Designing a nanobody against a YciI family protein from Silvimonas

The target is a YciI family protein from Silvimonas, and the sequence used here may be one domain of it. The binder is a nanobody of 119 residues, numbered sequentially along the chain. Everything below, both the structures and the effects of each change, was computed at the binding interface and not measured in a laboratory.

Target sequence: MRYLSVYTPDQQPQAGDVPCDEDNVRMGALIDEMVKAGVMLATDGLLPNSAADAQMHYHDGKLSVVDGPFAETKELIAGFAIIQVATKDEALYWNRRFMELAGPGRCDIRLMYDTSPMENFAAAAEAHA
Starting nanobody: QVQLQESGGGLVQSGGSLRLSCAASRNISTIFAMGWYRQAPGNQRELVASIFSGGSTLYVDSVKGRFTISRDIAENTVYLQMNSLNPEDTAVYYCKGEQAIKGGFVAYWGKGTQVTVSS

Here is the predicted structure of the unmutated complex.
């Protein structure tokens, strides 16, 4: 089963916030554990709220675009992962491990289609590693 | 903060190889993720490869088997070995560092190094 996990923090990084070396080491160790277990298929972070961002709306044949930065920062995703697990409970386990490091927020944990042409190519490439 | 400096770009013929280096201003084992991105003219900057603080690596499909990301923790340097280059690999290559902070991530970018692959 493949899940798309999308992390939306309660609060964006604040002025004066500094990285913690231990948290970065622990986050990397979690990723390493997930890769070795065959769970991690893809992950990346998103940049903070900026003028480079946009929302596109399409309703009744009419299209509108709202440029960032957005006023509602509690709805901004900060990162995502695509994970391979045997059960929903395994997906919840790995997302709990991540959130305990990442901090207060929401993970939307969405079930993906089981098989696709792109997933088949990605799985074949990882089997060679 | 974290400062990143790329080197090793240049002009190379199709089928050739290059090795890019990214020197970091601090211990790379404490930076959650380091990665290489590339930007061809008229395109958005795209991920090529990542290496995490625990040592695990991820690649995009278009470079698997041709490119290798690696690191030397003692030198605070991340490498991208690029083999079997083709003209589609022509781009400015950027080093990215990513640190976790409360509520998100901060990203640091190098200034980029040009890679040009001639046919």
């Amino acid at each position: 089963m493949r899940y798309l996990s999308v992390y939306t923090p309660d609060q964006q990084p604040q002025a004066g916030d500094v990285p913690c070396d231990e948290d970065n080491v622990r986050m990397g160790a979690l990723i390493d554990e997930m890769v070795k277990a065959g769970v991690m298929l893809a992950t990346d972070g998103l940049l903070p709220n900026s003028a480079a961002d946009a929302q596109m709306h399409y309703h009744d044949g009419k299209l509108s675009v709202v440029d960032g930065p957005f006023a509602e920062t509690k709805e901004l995703i900060a990162g995502f992962a695509i994970i391979q697990v045997a059960t929903k409970d395994e997906a919840l386990y790995w997302n709990r491990r991540f959130m305990e490091l990442a901090g207060p927020g929401r993970c939307d944990i969405r079930l993906m289609y089981d098989t696709s042409p792109m997933e088949n190519f990605a799985a074949a490439a990882e089997a060679h590693a | 903060q974290v400062q990143l400096q790329e080197s090793g770009g240049g002009l190379v013929q199709s089928g050739g190889s290059l090795r890019l280096s990214c020197a970091a201003s601090r211990n790379i084992s404490t930076i959650f993720a380091m990665g290489w991105y590339r930007q061809a003219p008229g395109n958005q900057r795209e991920l090529v490869a990542s290496i995490f603080s625990g040592g695990s690596t991820l690649y995009v499909d278009s470079v698997k088997g041709r490119f290798t990301i690696s690191r030397d923790i003692a030198e605070n340097t991340v490498y991208l070995q690029m083999n079997s280059l083709n003209p589609e690999d022509t781009a400015v290559y950027y080093c990215k560092g990513e640190q976790a902070i409360k509520g998100g991530f901060v990203a640091y970018w190098g200034k980029g190094t040009q890679v040009t692959v001639s046919s």

The starting design was modelled against a target helix running from about Asp21 to Val35, the neighboring strand residues Leu41 to Gly45, and the loop from Pro13 to Cys20. In the binder's CDR1, Arg26 formed a salt bridge with target Asp21, and Phe32 lay against Asn24, Met27, Gly28 and Ile31. In CDR2, Phe52 rested on target Ile31 and Thr43, while the side chains of Ser53 and Ser56 hydrogen-bonded to the Asn24 backbone and to Asp32. In CDR3, Lys96 formed a salt bridge with target Asp44, Glu98 sat near that same acid, and Ile101 covered Pro13 and Pro19. Each round below changed the current lead, and a variant replaced it only if the calculation favored the variant.

1. Round 1 combined Gly54Glu in CDR2 with Lys102Tyr in CDR3. Gly54 had only light contact with target Gly28 and Asp32, and Lys102 only light contact with Pro13 and Asp17. The pair was strongly disfavored by the calculation, so the starting design remained the current lead. Neither new side chain could be placed reliably. One likely reason is charge: near target acids, one mutation added a negative group and the other removed a positive one.

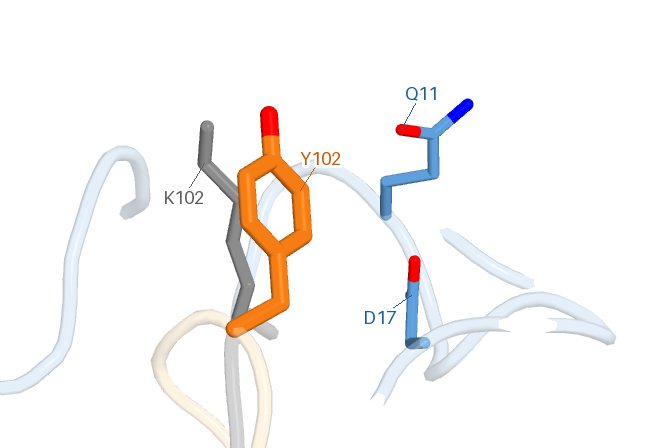
Lys102Tyr laid onto the earlier design's pose, with the old side chain in gray, the new one in orange, and target Gln11 and Asp17 in blue. Dashes in these pictures mark polar contacts in a single prediction; only those that persist from model to model count as bonds in the text.

2. Round 2 paired Thr57Ser in CDR2 with Gly103Tyr in CDR3. Thr57 had no steady target contact, and Gly103 only grazed target Pro9, Gln11, Gln12, Pro13 and Ala102. The variant came out ahead in the prediction, and both mutations were carried forward. Tyr103 now lay against target Pro9, Gln11 and Pro104, although Ser53 lost its hydrogen bond to the Asn24 backbone. The gain probably reflects an aromatic ring covering a surface that glycine, with no side chain, could not.

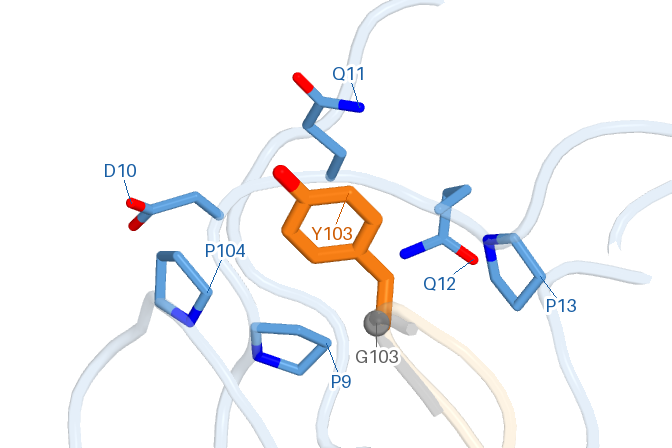
Gly103Tyr beside target residues Pro9, Asp10, Gln11, Gln12, Pro13 and Pro104.

3. Round 3 tried Ala100Leu and Lys102Arg, both in CDR3. Ala100 made a backbone hydrogen bond to target Asn24, and Lys102 still had its light contact with Pro13 and Asp17. Predicted affinity stayed about level, and the current lead was kept. Leu100 preserved the backbone bond and added contact with target Met27, Leu101 and Ala102, while Arg102 touched what lysine had. Arginine's matching positive charge may explain why that swap was tolerated; the contacts do not show why leucine's extra packing brought no gain.

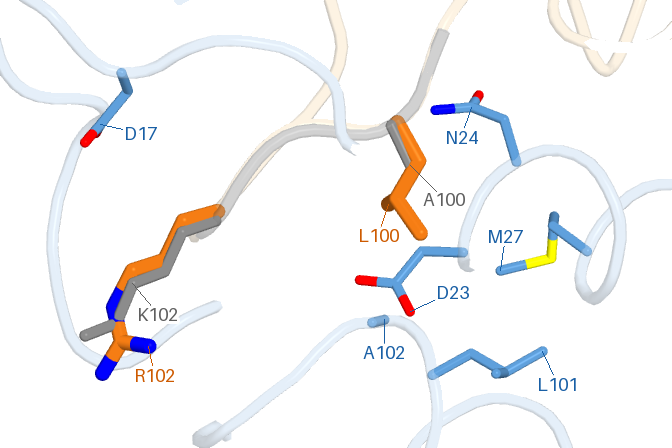
Ala100Leu and Lys102Arg near target residues Asp17, Asp23, Asn24, Met27, Leu101 and Ala102.

4. Round 4 joined Phe52Tyr in CDR2 to Ala100Leu. Phe52 lay against target Ile31, Val35 and Thr43; Ala100 offered its backbone bond to Asn24. Again the score hardly moved, and neither mutation was kept. Tyr52 retained contact only with Ile31, while Leu100 gained the same three target neighbors as in the previous round. Packing lost at one position may have offset packing gained at the other.

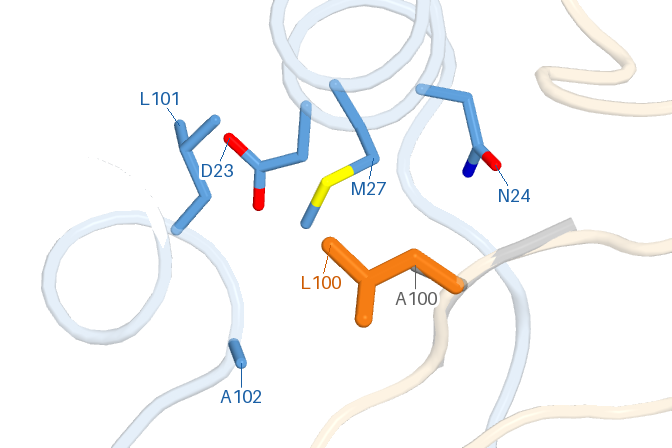
Ala100Leu near target residues Asp23, Asn24, Met27, Leu101 and Ala102.

5. Round 5 tested Glu98Arg together with Lys102Tyr. Glu98 sat close to target Asp44, a pairing of like charges, and Lys102 lightly touched Pro13 and Asp17. The variant scored far below the current lead, which stayed in place. The model gave no dependable position for either new residue. On charge alone, arginine near Asp44 looks attractive, so the contacts do not explain the fall, and Lys102Tyr may have contributed.

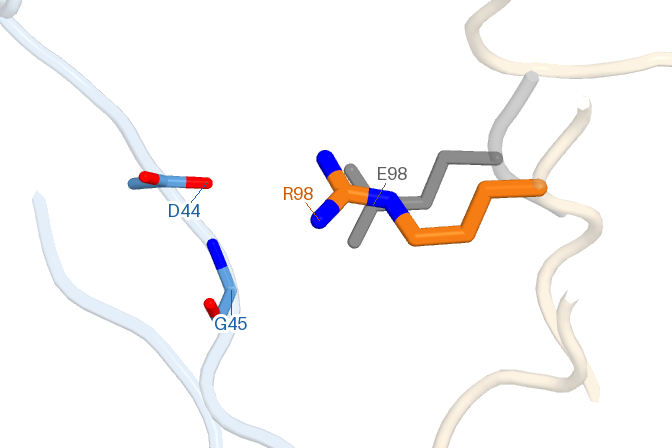
Glu98Arg near target residues Asp44 and Gly45.

6. Round 6 put Gly54Tyr in CDR2 and Phe105Glu in CDR3. Gly54 had slight contact with target Gly28 and Asp32, whereas Phe105 lay against target Ala78 and Phe98. Predicted affinity fell sharply, and the lead was unchanged. Neither new side chain was placed with confidence. Replacing a hydrophobic ring with a charged group against nonpolar neighbors is a likely cause, though the large tyrosine at 54 cannot be excluded.

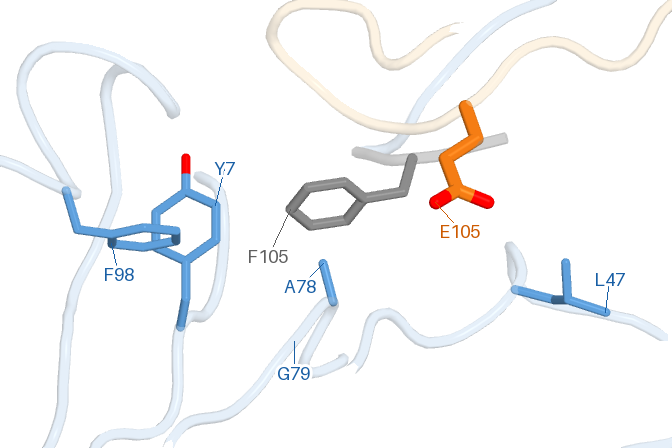
Phe105Glu near target residues Tyr7, Leu47, Ala78, Gly79 and Phe98.

7. Round 7 made three mutations: Ser56Gly in CDR2, and Gln99Asp and Lys102Arg in CDR3. Ser56 bonded to target Asp32 through both backbone and side chain and touched Val35; Gln99 lay against Pro19 and Asn24; Lys102 had its usual light contacts. The trio was disfavored by the calculation and was not adopted. Gly56 kept only the backbone bond, Asp99 hydrogen-bonded to Asn24, and Arg102 behaved like lysine. Elsewhere, Arg26 lost its salt bridge with target Asp21. The contacts do not settle which change mattered.

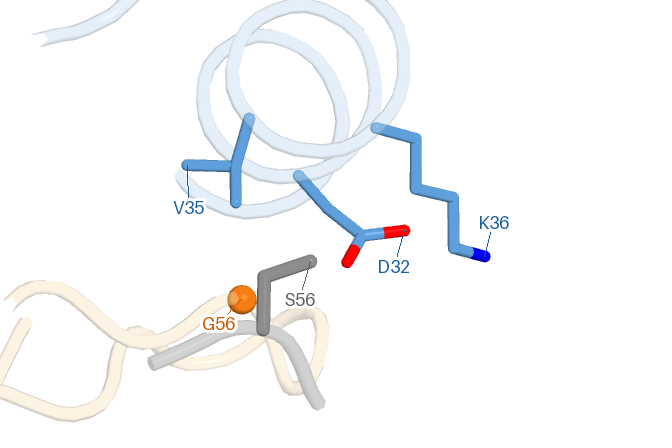
Ser56Gly near target residues Asp32, Val35 and Lys36.

8. Round 8 combined Phe32Ile in CDR1 with Ile101Val and Lys102Gln in CDR3. Phe32 rested on target Asn24, Met27 and Ile31, Ile101 on Pro13 and Pro19, and Lys102 lightly on Pro13 and Asp17. The variant fell far behind in the prediction, leaving the lead as it was. Ile32 no longer reached Asn24, while Val101 and Gln102 kept their predecessors' contacts. Isoleucine's smaller, non-aromatic side chain may be one reason, but the other two mutations cannot be cleared.

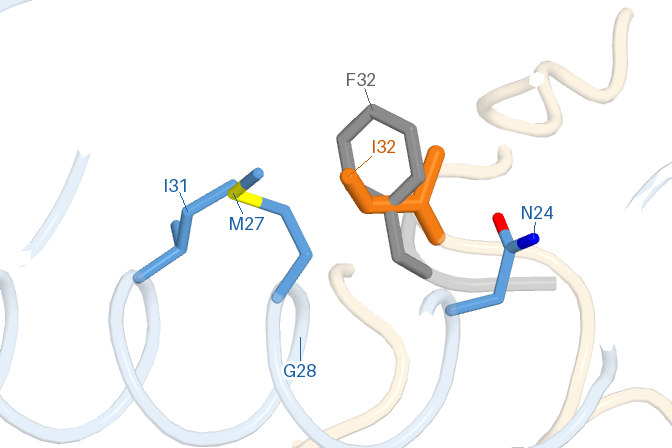
Phe32Ile near target residues Asn24, Met27, Gly28 and Ile31.

9. Round 9 brought together Phe52Tyr, Gln99Asp and Ala100Leu. Phe52 touched target Ile31, Val35 and Thr43, Gln99 touched Pro19 and Asn24, and Ala100 made its backbone bond to Asn24. The set scored above the current lead, and all three mutations were carried forward. Tyr52 kept Ile31 and Thr43, Asp99 hydrogen-bonded to Asn24 while still touching Pro19, and Leu100 reached Met27. Ser53 also regained its bond to the Asn24 backbone, although Arg26 lost its salt bridge. A better match of polar and nonpolar groups may have helped, with no single mutation earning the credit.

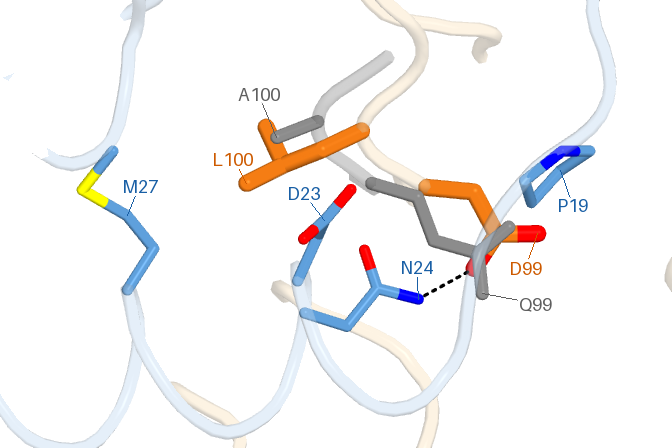
Ala100Leu and Gln99Asp near target residues Pro19, Asp23, Asn24 and Met27.

10. Round 10 changed two CDR2 serines, Ser53Tyr and Ser56Lys. The side chain of Ser53 bonded to the target Asn24 backbone, and that of Ser56 to Asp32. The calculation disfavored the pair by a large margin, and the lead held. No reliable placement emerged for either residue. Opposite charges might suggest that lysine would suit Asp32, but both newcomers are much larger than serine, and crowding is a plausible cause.

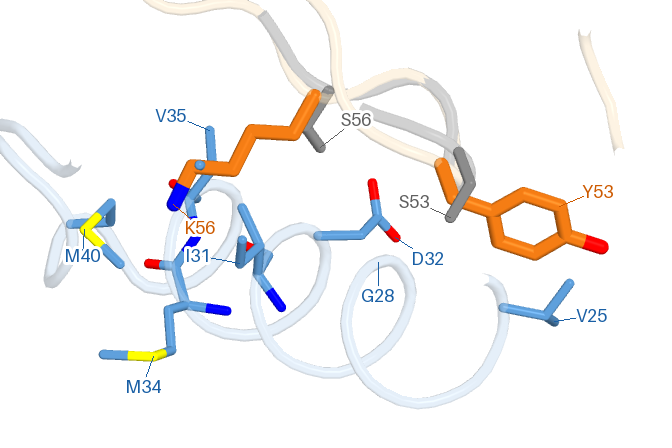
Ser53Tyr and Ser56Lys laid onto the earlier design's pose, near target residues Val25, Gly28, Ile31, Asp32, Met34, Val35 and Met40.

11. Round 11 introduced Ser53Ala in CDR2, with Tyr103Leu and Gly104Asn in CDR3. Ser53 held the Asn24 backbone, Tyr103 covered target Pro9, Gln11 and Gln12, and Gly104 lightly met Pro13. Predicted affinity dropped heavily, so none of the three was retained. Their new positions were all uncertain. Lost side-chain chemistry may be to blame, since alanine cannot form serine's hydrogen bond and leucine has no aromatic ring.

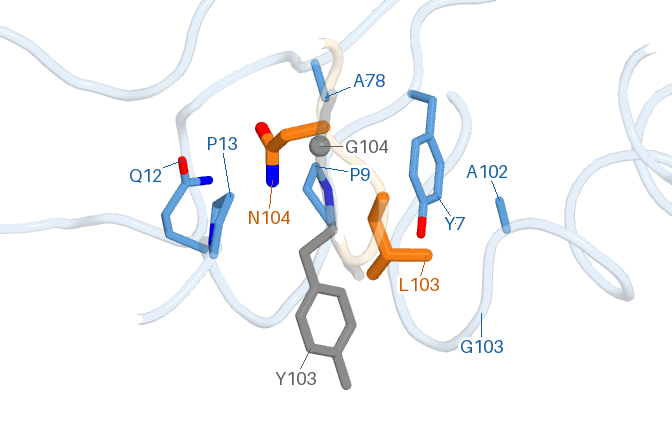
Tyr103Leu and Gly104Asn near target residues Tyr7, Pro9, Gln12, Pro13, Ala78, Ala102 and Gly103.

12. Round 12 paired Phe32Met in CDR1 with Asp99Leu in CDR3. Phe32 lay against target Asn24, Met27, Gly28 and Ile31; Asp99 touched Pro19 and hydrogen-bonded to Asn24. The variant scored below the lead and was set aside. Met32 lost Gly28, and Leu99 touched Pro19 and Asn24 without the hydrogen bond, even as Arg26 recovered its salt bridge with target Asp21. Leucine's inability to make that polar contact is a likely factor, but methionine may share the cost.

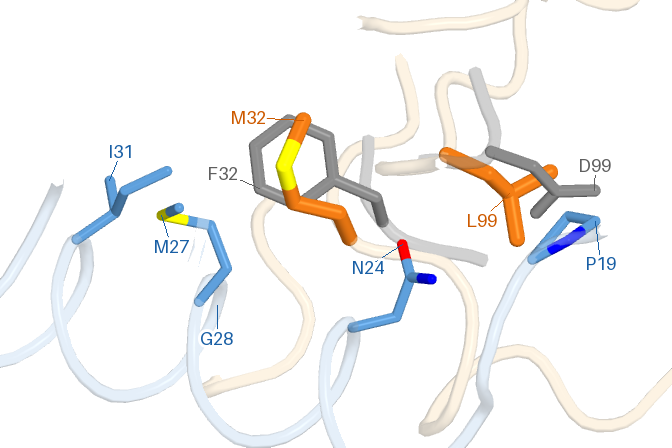
Phe32Met and Asp99Leu near target residues Pro19, Asn24, Met27, Gly28 and Ile31.

13. Round 13 tried Ser56Gly with Tyr103Phe. The Ser56 side chain bonded to target Asp32 and touched Val35, and Tyr103 covered Pro9, Gln11 and Gln12. The two designs were nearly even in the prediction, and the lead was not replaced. Gly56 made a backbone bond to Asp32, while Phe103 kept all three tyrosine contacts and added Pro104. Because phenylalanine retains the aromatic ring, the tyrosine hydroxyl may matter little here.

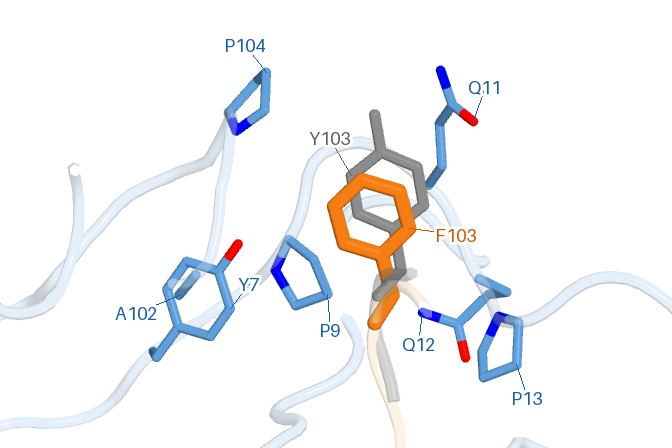
Tyr103Phe near target residues Tyr7, Pro9, Gln11, Gln12, Pro13, Ala102 and Pro104.

14. Round 14 changed neighboring CDR3 residues, Gly104Lys and Phe105Leu. Gly104 lightly met target Pro13, and Phe105 lay across Gly45, Leu46 and Leu47. The variant ended far behind the lead, which went forward unchanged. Lys104 now rested on Pro13, but Leu105 kept only Gly45, and Tyr103 lost Gln11 and Gln12. Leucine is smaller than phenylalanine and lacks its ring, which may explain the thinner coverage, though Gly104Lys could also have disturbed the loop.

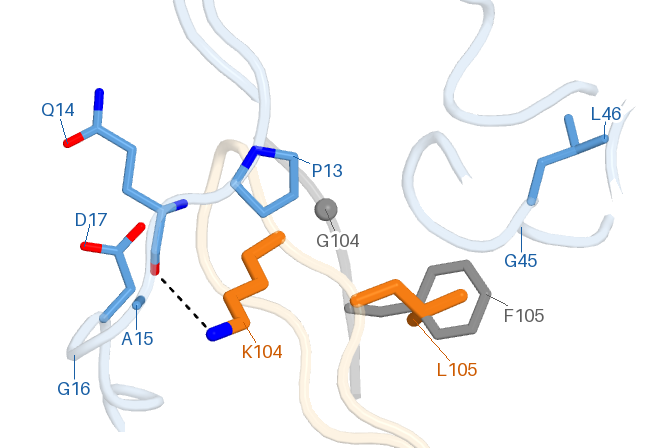
Gly104Lys and Phe105Leu near target residues Pro13, Gln14, Ala15, Gly16, Asp17, Gly45 and Leu46.

15. Round 15 tested Ser56Arg with Asp99Phe. Ser56 bonded to target Asp32 through its side chain, and Asp99 bonded to Asn24 beside Pro19. A large fall in predicted affinity followed, and neither mutation was kept. Both new residues lacked a trustworthy position. Phenylalanine cannot replace the aspartate's side-chain hydrogen bond, a plausible part of the loss, but the bulky arginine may also have contributed.

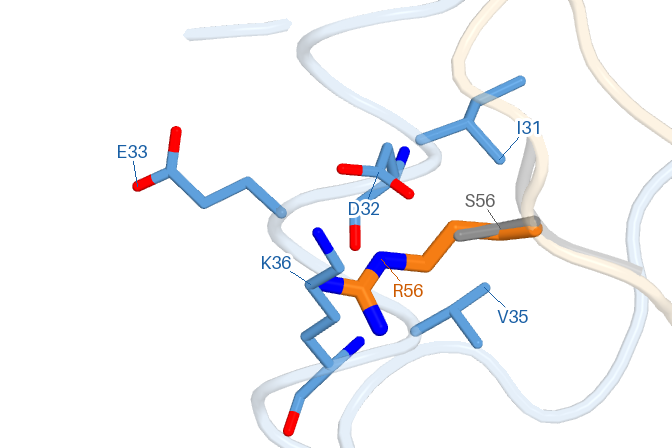
Ser56Arg laid onto the earlier design's pose, near target residues Ile31, Asp32, Glu33, Val35 and Lys36.

16. Round 16 joined Ala33Met in CDR1 to Ser56Gly in CDR2. Ala33 had no steady contact with the target, while the Ser56 side chain bonded to Asp32 and touched Val35. The calculation favored this pair over the current lead, and both mutations were adopted. Met33 still made no steady target contact, and Gly56 held Asp32 through its backbone. These contacts do not explain the gain; methionine may act within the binder, but that remains a guess.

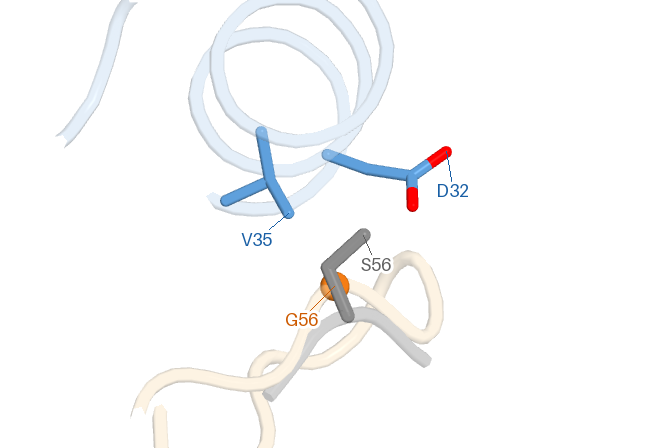
Ser56Gly near target residues Asp32 and Val35.

The design from round 16 was the overall best, predicted to be far better than the starting one. It carried Ala33Met, Phe52Tyr, Ser56Gly, Thr57Ser, Gln99Asp, Ala100Leu and Gly103Tyr.

Final nanobody: QVQLQESGGGLVQSGGSLRLSCAASRNISTIFMMGWYRQAPGNQRELVASIYSGGGSLYVDSVKGRFTISRDIAENTVYLQMNSLNPEDTAVYYCKGEDLIKYGFVAYWGKGTQVTVSS

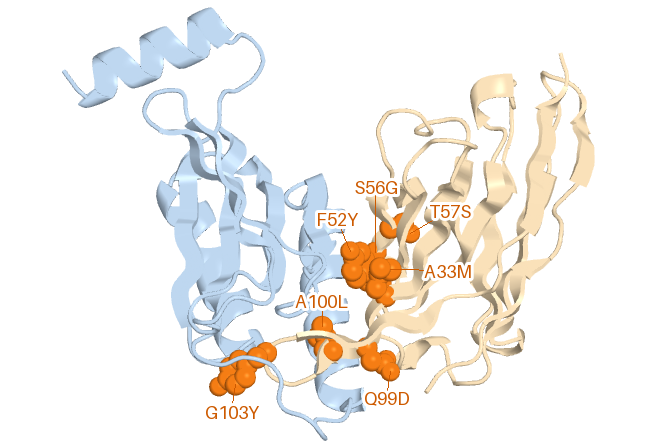
The whole final complex, with the target in pale blue, the binder in pale orange, and the side chains that differ from the start shown as orange spheres.

What this target wants from a binder

The predictions favor an aromatic residue at three binder positions. Phe32 covers the target helix around Met27, and both isoleucine and methionine appeared in lower-scoring variants. At 103, tyrosine or phenylalanine suits the surface formed by target Pro9, Gln11 and Gln12. Phe105 covers target Gly45, Leu46 and Leu47; glutamate and leucine there both came with large losses, though always alongside another mutation.

Around target Asn24, small or polar groups matter. Ser53 can bond to its backbone, and Asp99 to Asn24 itself. Leu100 adds contact with Met27, but it helped only in company. Ile101 covers the nearby prolines, and position 52 accepts phenylalanine or tyrosine.

Near target Asp32, the predictions favor a small residue at 56: glycine keeps a backbone bond, though its results varied with its partners, while lysine and arginine both appeared in steep losses. Glycine at 54 and 104 also looks safest, as every replacement tried there came in a poorly scoring combination. At 102, a positive charge is the cautious choice, since arginine was tolerated while tyrosine and glutamine accompanied large falls. Glu98 still sits near target Asp44, and whether a better residue exists there remains open.